# Shaping a minibinder against RaiA

The starting design was an 88-residue minibinder that laid its first helix and a short strand against RaiA, a ribosome-associated translation inhibitor from Cytophagales.

Target sequence: MQVIIKSVHFTAGSDLEKYATEKIERLKKFNDQIIRAHVTLSLESGSSPEKRSCEVLLSIPGEDPYLKKTASSFEEAINQAADALEKVLRRMKPR

Starting binder: SRRDRSALRGARLVLARRGPRFARRFARLERAFVRRADRLGAAERRRVYGEFRHLAGDDEDDPDDTIVNIPSPDRFLDRFEALVRRLA

Predicted complex (target, then binder):
């Protein structure tokens, strides 16, 4: 699984990029057909305090689930996105 | 709202990956949807955006969260078109 990280309205440091990559790569445990994960980290303008968002678009054969989480920190948004994607992936593989 | 804008963006991104004909049809319907929804009062506008999010697969309870999953682009676009036409 390839993880591609993009930053909008800020520059992500290597520690944040590693954190995001590691959290998202864990999703492979729940679906081994994931080809790619496009992660976009953004500072959200127009709110006080400014919120941070994590968008994830997964590339899976036949489906491309997307979700976005907003939180007071990037790490929190990333954690919430990973947890939510785990639930989505579990629903996609009924046994 | 932020959730509504994110749902439109997510649908656009998902459909663009499925093919240019889906992307073009969605872009046309999105423009008409936004234009017609802007003429509604706040409560009805909120309701029709909720209907859109439901069509796009958003079943998340948190108002700050957005999910989009469109397994069948043709079915989604047919239903979205019907919603847009209802807003005449």
């Amino acid at each position: 699984m390839q993880v591609i990280i993009k930053s909008v309205h800020f520059t992500a440091g290597s520690d944040l990029e590693k954190y995001a990559t590691e959290k998202i790569e864990r999703l492979k445990k729940f679906n081994d057909q994931i080809i790619r994960a496009h992660v976009t980290l953004s500072l959200e303008s127009g709110s006080s305090p400014e919120k941070r968002s994590c968008e994830v678009l997964l590339s899976i054969p036949g489906e491309d689930p997307y979700l976005k989480k907003t939180a007071s920190s990037f790490e929190e948004a990333i954690n919430q996105a990973a947890d939510a994607l785990e639930k989505v992936l579990r629903r996609m593989k009924p046994r | 709202s932020r959730r509504d804008r994110s749902a439109l963006r997510g649908a656009r991104l998902v459909l663009a990956r499925r093919g240019p004909r889906f992307a073009r049809r969605f872009a046309r319907l999105e423009r008409a949807f936004v234009r017609r929804a802007d003429r509604l009062g706040a409560a009805e506008r909120r309701r029709v955006y909720g209907e859109f999010r439901h069509l796009a697969g958003d079943d998340e309870d948190d108002p700050d969260d957005t999910i989009v999953n469109i397994p069948s682009p043709d079915r989604f676009l047919d239903r979205f078109e019907a919603l847009v036409r209802r807003l005449a």

The binder's strand paired with a RaiA strand through backbone hydrogen bonds, Thr66 to target Lys68 and Val68 to target Tyr66. From the helix, Ser6 hydrogen-bonded to target Lys68, Arg9 formed a salt bridge with target Glu55, and Arg17 reached target His38, Leu57, Ser59 and Asp64. In a loop, Asp59 paired with target Arg91.

All structures and binding effects described here, however plausible, were computed and not measured. Each mutant was built on the running best and compared with it. Residues belong to the binder unless marked as target or RaiA.

## The helix face and the paired strand

The first mutant changed Ser6 to Gly, Arg9 to Leu, Gly10 to Ala and Arg18 to Glu. It ranked far worse. The model could not place it on RaiA with confidence, so there were no new contacts to read. The swaps removed the side chains that had bonded to target Lys68 and Glu55 and put an acid where Arg18 had grazed target Asp64, any of which could have mattered.

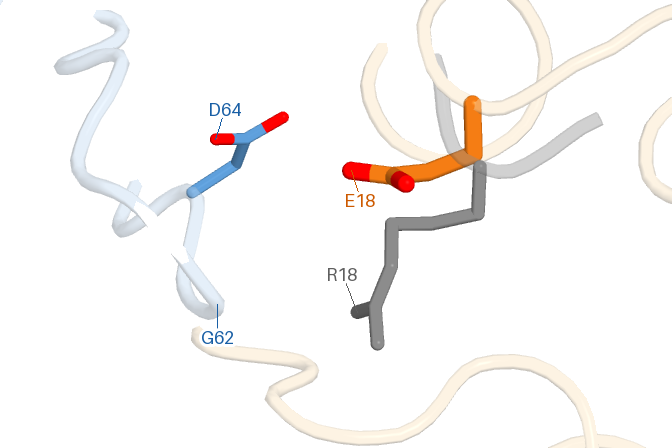
Arg18 to Glu near target Gly62 and Asp64, with the old side chain gray, the new one orange and target residues blue. In every panel, a dashed line is a polar contact in that particular model; the text goes by what most predictions agree on, which may be fewer bonds.

Swapping Asp65 to Val made predicted binding far stronger. On the strand, the aspartate had formed a salt bridge with target Lys69. Valine gave that up but still rested against the lysine and also reached target Leu67. Nearby, Asp64 gained a backbone hydrogen bond to target Thr70, and Ile67 met target Val88. Valine is nonpolar and favors strands, so it probably both covered the leucine and steadied the pairing. This mutant became the running best.

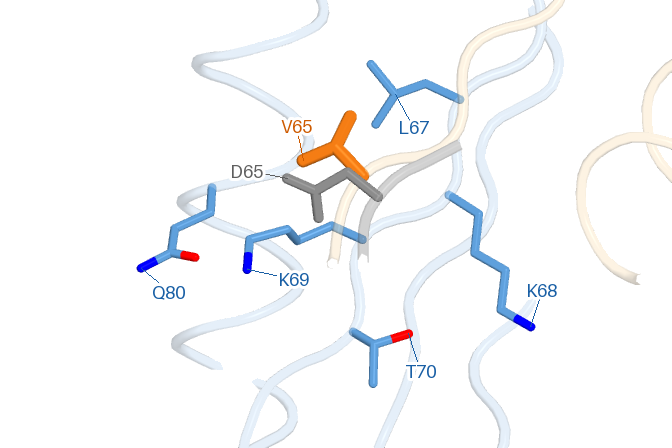
Asp65 to Val beside target Leu67, Lys68, Lys69 and Thr70.

A mutant combining Arg2 to Met, Val14 to Ile, Val68 to Ile and Asn69 to Lys ranked worse. Methionine lost the salt bridge that Arg2 had made with target Glu44, and lysine only brushed target Pro65, where asparagine had sat snugly. Ile14 added contact with target Tyr66, and Ile68 kept the strand pairing. No single swap could be blamed.

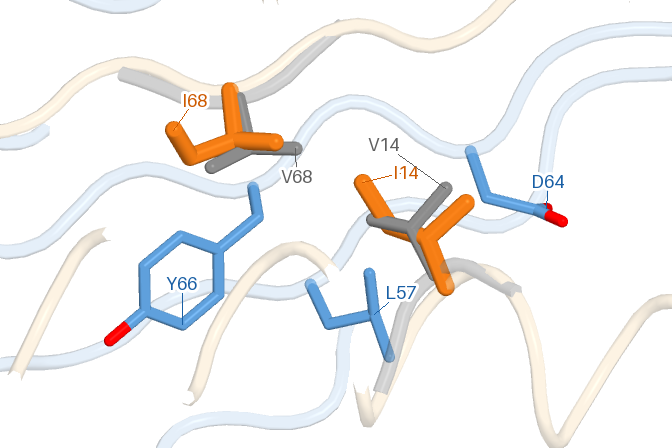
Val68 to Ile and Val14 to Ile, with target Leu57, Asp64 and Tyr66.

Changing Val65 to Asn left the binder much less likely to bind, by the model. Asparagine still touched target Lys69 but no longer target Leu67, and neighboring Asp64 lost its contact with the lysine. Since asparagine is close to valine in size, the result suggested that nonpolar character and strand preference were what counted here.

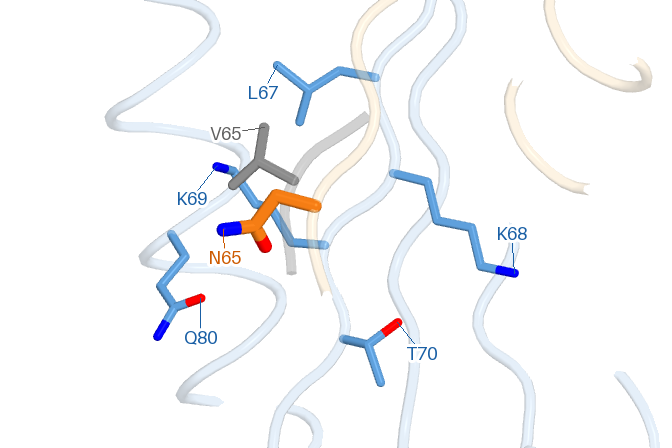
Val65 to Asn beside target Leu67, Lys68 and Lys69.

Together, Arg2 to Gln, Val14 to Met, Asp64 to Asn and Val65 to Glu were expected to hurt badly. Glutamate restored a salt bridge with target Lys69 but let go of target Leu67, matching the other polar residues at position 65. The accompanying swaps may have contributed, although Gln2 still bonded to target Glu44, Met14 still lay against target Asp64, and Asn64 kept the backbone bond to target Thr70.

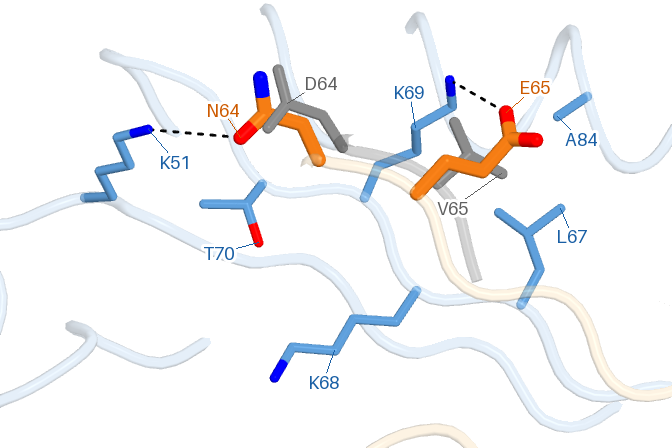
Asp64 to Asn and Val65 to Glu, with target Leu67, Lys69 and Thr70.

## Along the first helix

With Arg2 to His alone, predicted binding was about the same. Histidine made only glancing contact with target Glu44, so the arginine's salt bridge appeared to be worth little, as is common for exposed charge pairs. The running best kept Arg2.

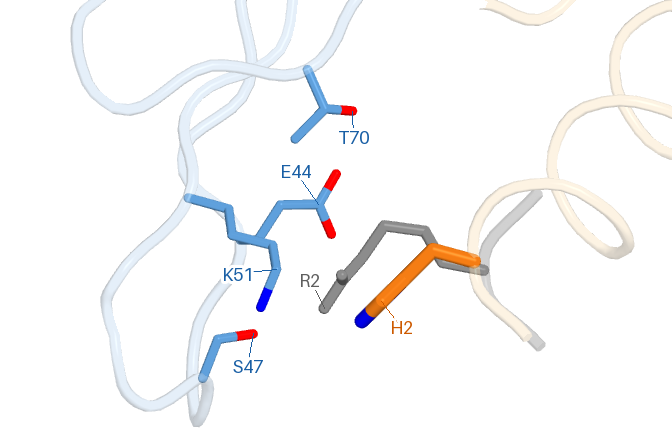
Arg2 to His near target Glu44, Ser47, Lys51 and Thr70.

The next mutant changed Arg2 to Glu, Arg9 to Ser and Asp59 to Asn, and it ranked worse. Glu2 brought a negative charge close to target Glu44, serine was too short to reach target Glu55, and Asn59 could not keep the salt bridge to target Arg91. Leu13 also came away from target Tyr66. Because the bridge at position 2 had seemed dispensable, the repulsion or the other losses were likelier causes.

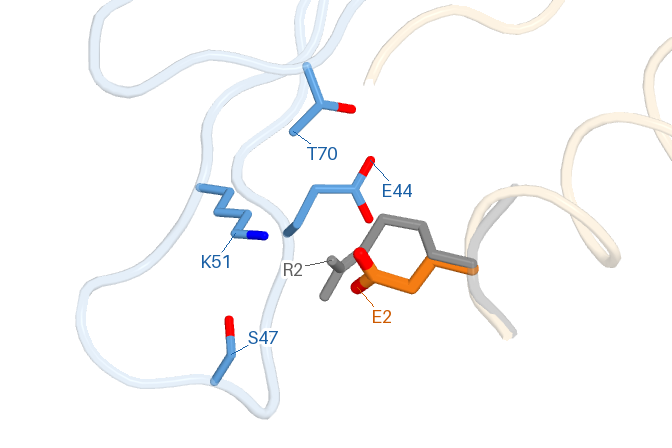
Arg2 to Glu near target Glu44, Ser47 and Lys51.

Arg17 to Ile weakened predicted binding. The arginine had used its stem to lie against target Leu57 and its charged tip to bond with target His38, Ser59 and Asp64. Isoleucine retained only the leucine contact. Arg18 picked up a salt bridge with target Asp64, but this apparently could not replace the whole polar network.

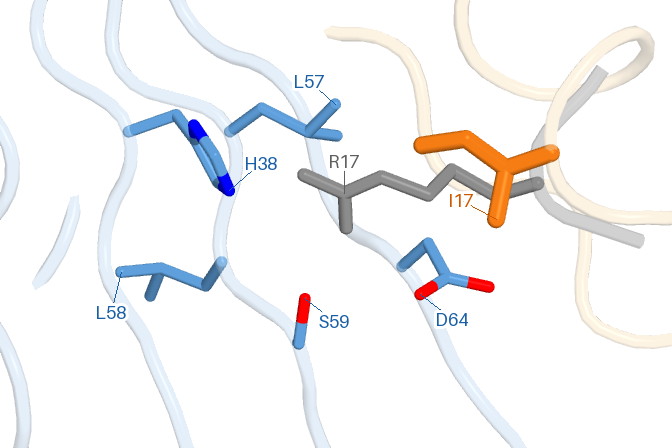
Arg17 to Ile among target His38, Leu57, Ser59 and Asp64.

## The ends of the strand

A mutant carrying Arg2 to Leu, Asp64 to Asn, Ile67 to Leu and Asn69 to His was more likely to bind, by the model. Leu2 lay against target Glu44 in place of the salt bridge, and Asn64 added a hydrogen bond to target Glu50. Leu67 kept contact with target Val88 while leaving target Leu67. At the strand's far end, His69 traded target Pro65 for a hydrogen bond to target Glu63 and contact with target Met92. The credit could not be divided, and all four swaps entered the running best.

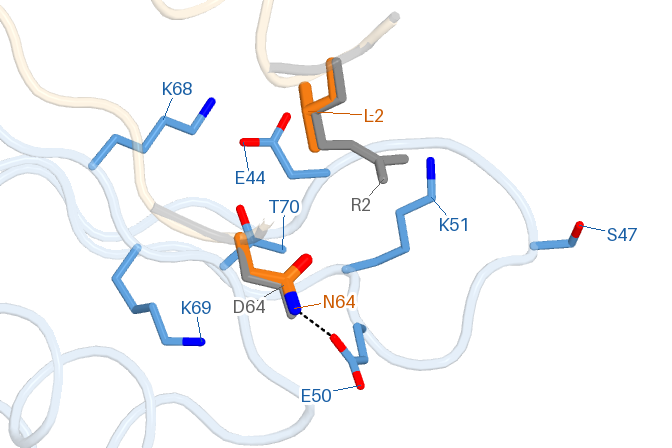
Asp64 to Asn and Arg2 to Leu, with target Glu44, Glu50, Lys69 and Thr70.

His69 to Tyr was expected neither to help nor to hurt, and histidine stayed. Tyrosine preserved the hydrogen bond to target Glu63 and the contact with target Met92, and its ring also leaned on the glutamate. The site seemed to have room for either ring.

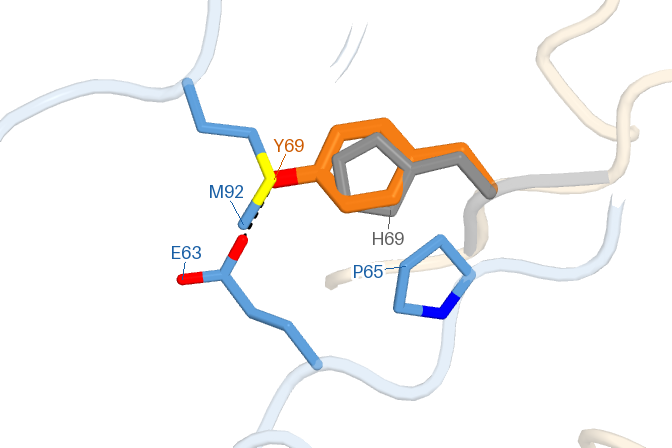
His69 to Tyr beside target Glu63, Pro65 and Met92.

## Where helix, loop and strand meet RaiA

Predicted binding fell sharply with Gly10 to Ile, Glu60 to Gln and Val68 to Met. Isoleucine pressed on target Tyr66, which glycine had scarcely touched, while Met68 kept its contacts with the same residue and Gln60 lost a faint approach to target Arg91. Elsewhere, Ser6 lost its bond to target Lys68, Leu13 its contact with target Tyr66, and Arg17 its bond to target His38. Added bulk around the tyrosine may have levered the helix away.

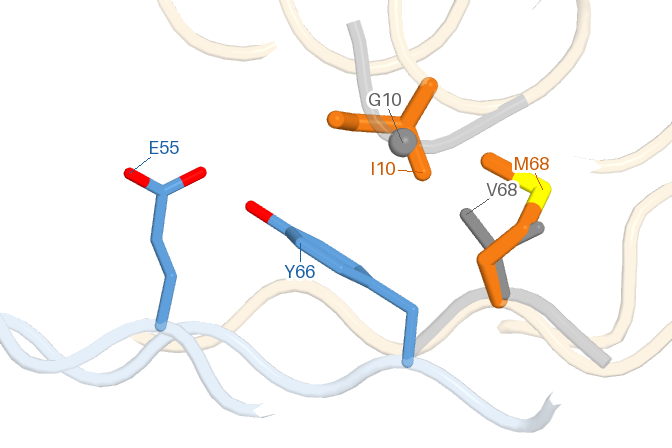
Val68 to Met and Gly10 to Ile, with target Glu55 and Tyr66.

The combination of Leu2 to Val, Arg18 to Asn, Asp59 to Glu and Leu67 to Tyr ranked far worse. Valine only skimmed target Glu44, and Asn18 lost the arginine's hydrogen bond to the backbone of target Gly62. Glu59 dropped the salt bridge to target Arg91 despite keeping the charge. Tyr67 touched both target Leu67 and Val88, but that extra contact did not rescue the mutant.

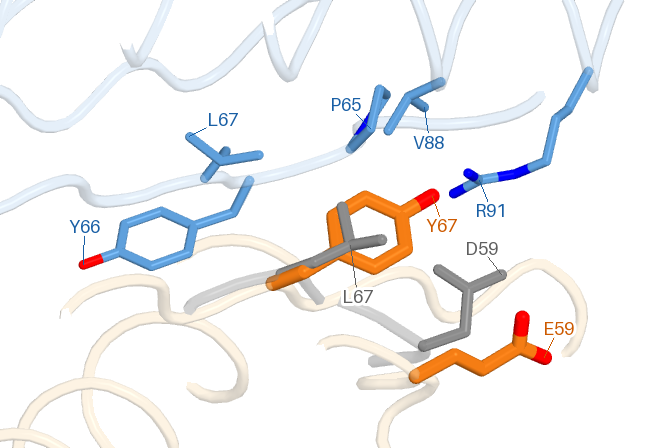
Leu67 to Tyr and Asp59 to Glu, with target Leu67, Val88 and Arg91.

Changing Arg17 to Lys, Asp59 to Glu and Val68 to Arg made binding far less likely, by the model. No reliable complex emerged, so any explanation rested on chemistry alone. Lysine offers fewer hydrogen-bond donors than arginine, and Arg68 put a long, charged side chain where valine had lain against target Tyr66.

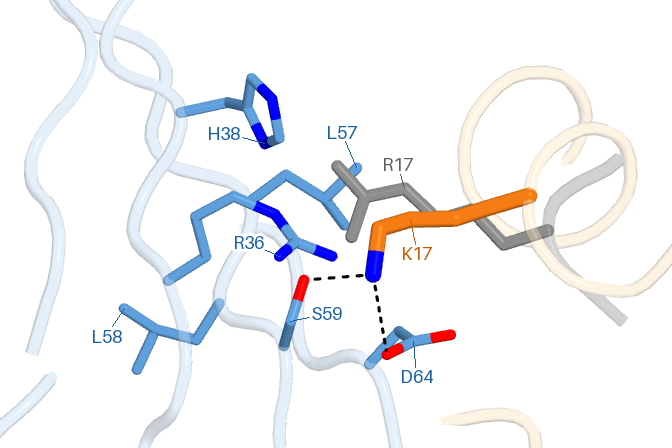
Arg17 to Lys among target His38, Leu57, Ser59 and Asp64.

On its own, Ser6 to Leu was expected to hurt greatly. Leucine touched target Lys68 but could not hydrogen-bond to it as serine had. Three turns along the helix, Arg17 also lost its bond to target His38. That distant effect suggested that a small polar residue at position 6 helped seat the whole helix.

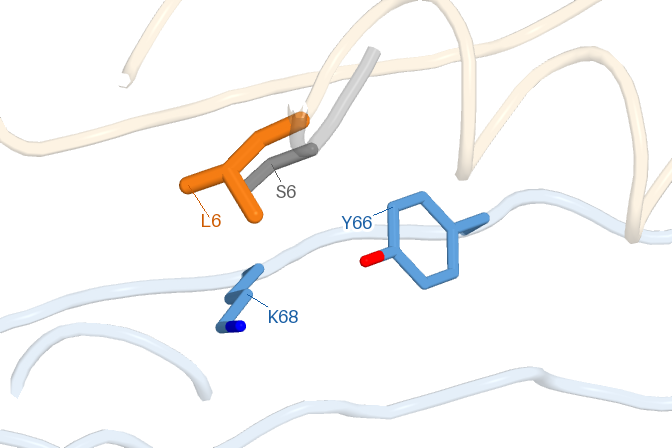
Ser6 to Leu beside target Tyr66 and Lys68.

Predicted binding was much weaker for a mutant with Leu2 to Ile, Arg17 to Tyr, Asp59 to Ser and Glu60 to Lys. Tyrosine kept target His38 and Leu57 but lost target Ser59 and Asp64. The loop, stripped of two acids, no longer engaged target Arg91 from either position, and Ile2 made only light contact with target Glu44. These losses probably added up.

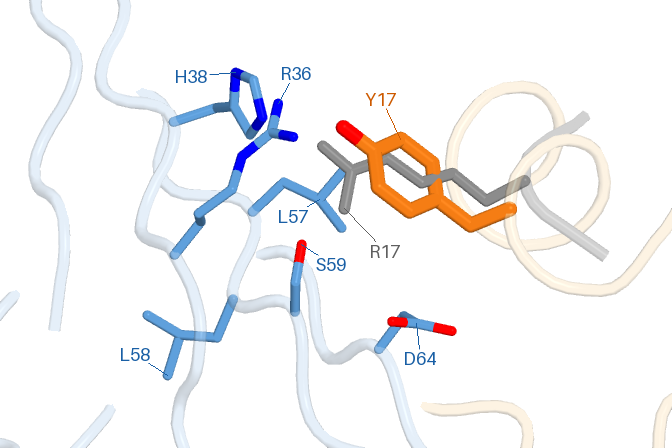
Arg17 to Tyr among target His38, Leu57, Ser59 and Asp64.

## The strand and its neighbors

A mutant with Arg5 to Gln, Thr66 to Val and His69 to Tyr ranked worse. The contacts did not show why: neither residue at position 5 held the target steadily, and Val66 kept the backbone bond to target Lys68. Tyr69 behaved as it had when tested alone, which cast suspicion on the other two swaps.

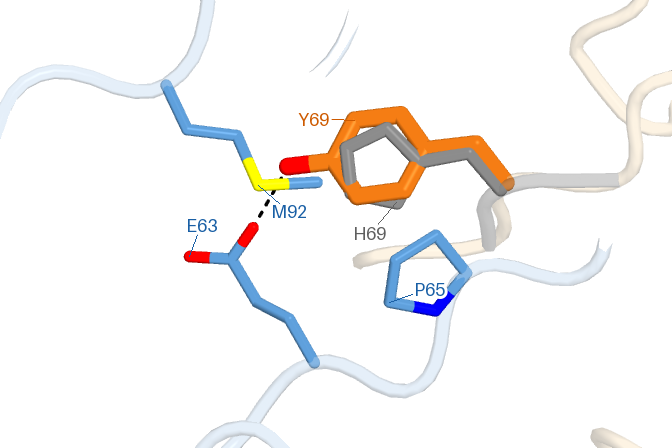
His69 to Tyr, with target Glu63, Pro65 and Met92.

Swapping Phe26 to Tyr, Asp61 to Pro and His69 to Leu strengthened predicted binding. Leucine gave up the hydrogen bond to target Glu63 and nestled against that residue, target Pro65 and target Met92, a plausible fit for a largely nonpolar patch. Val65 lost its contact with target Lys69. Positions 26 and 61 made no lasting contact with RaiA, but they could have acted through the binder's shape, with proline perhaps stiffening the loop. All three swaps were carried into the running best.

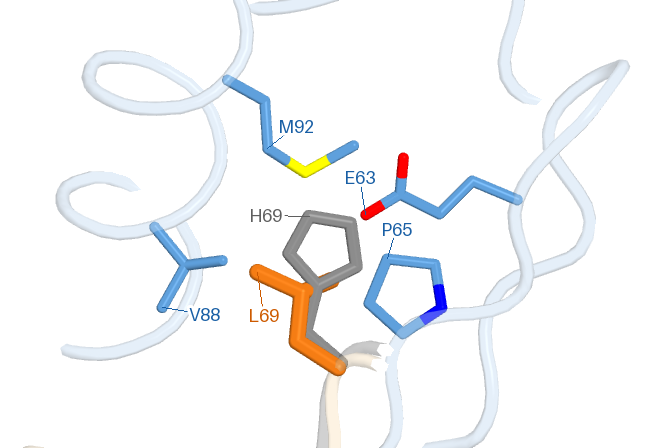
His69 to Leu beside target Glu63, Pro65, Val88 and Met92.

With Ser6 to Asp, Glu60 to Gln and Val65 to Trp, the binder ranked far worse. Asp6 formed a salt bridge with target Lys68, and tryptophan spread across target Leu67, Lys69 and Ala84. However, Gln60 lost the salt bridge that Glu60 made with target Arg91 in the running best. Leu2 also left target Glu44, while Arg5 paired with that glutamate and came close to the like charge of target Lys68. The new contacts may have come at the price of a shifted helix.

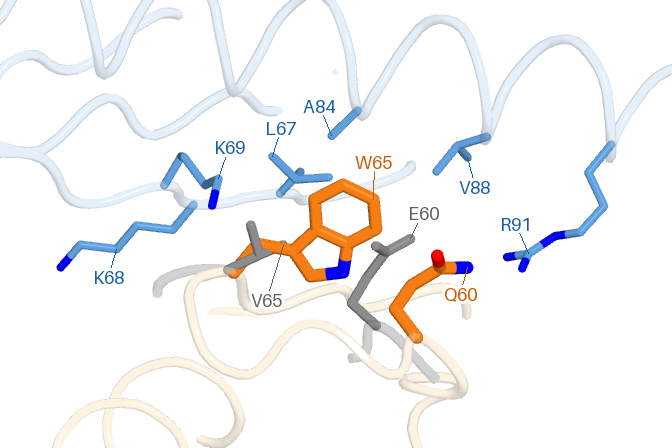
Val65 to Trp and Glu60 to Gln, with target Leu67, Lys69, Ala84 and Arg91.

## What RaiA asks of a binder

The best design overall carried Leu2, Tyr26, Pro61, Asn64, Val65, Leu67 and Leu69. It ranked far better than the start, and its interface was modelled with confidence.

Final binder: SLRDRSALRGARLVLARRGPRFARRYARLERAFVRRADRLGAAERRRVYGEFRHLAGDDEPDPNVTLVLIPSPDRFLDRFEALVRRLA

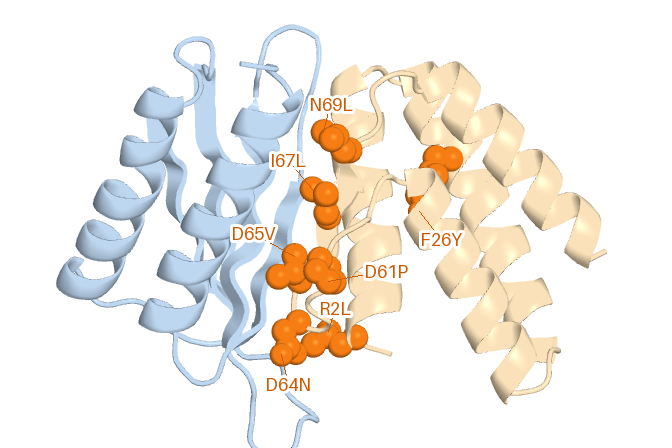
The final complex, with RaiA pale blue, the binder pale orange and side chains that differ from the start as orange spheres.

The predictions favored a strand paired through positions 64, 66 and 68 with target Thr70, Lys68 and Tyr66, and lined with modest nonpolar side chains. The clearest case was Val65 against target Leu67, which outranked both aspartate and asparagine. Leu67 against target Val88 and Leu69 against target Pro65 and Met92 fit the pattern, although both arrived with other swaps.

On the helix, the predictions favored a small hydrogen-bonding Ser6 at target Lys68, and Arg17 spanning target His38, Leu57, Ser59 and Asp64. Grouped swaps gave weaker support for Arg9 at target Glu55, Gly10 beside target Tyr66, and acidic Asp59 and Glu60 facing target Arg91. Position 2 did not need a salt bridge.

The changes to avoid, by the model, were a polar residue at 65, a large nonpolar one at 6, and loss of the arginine at 17. Less certainly, the predictions also disfavored crowding target Tyr66 and putting large aromatic rings at 65 or 67, even when these added contacts.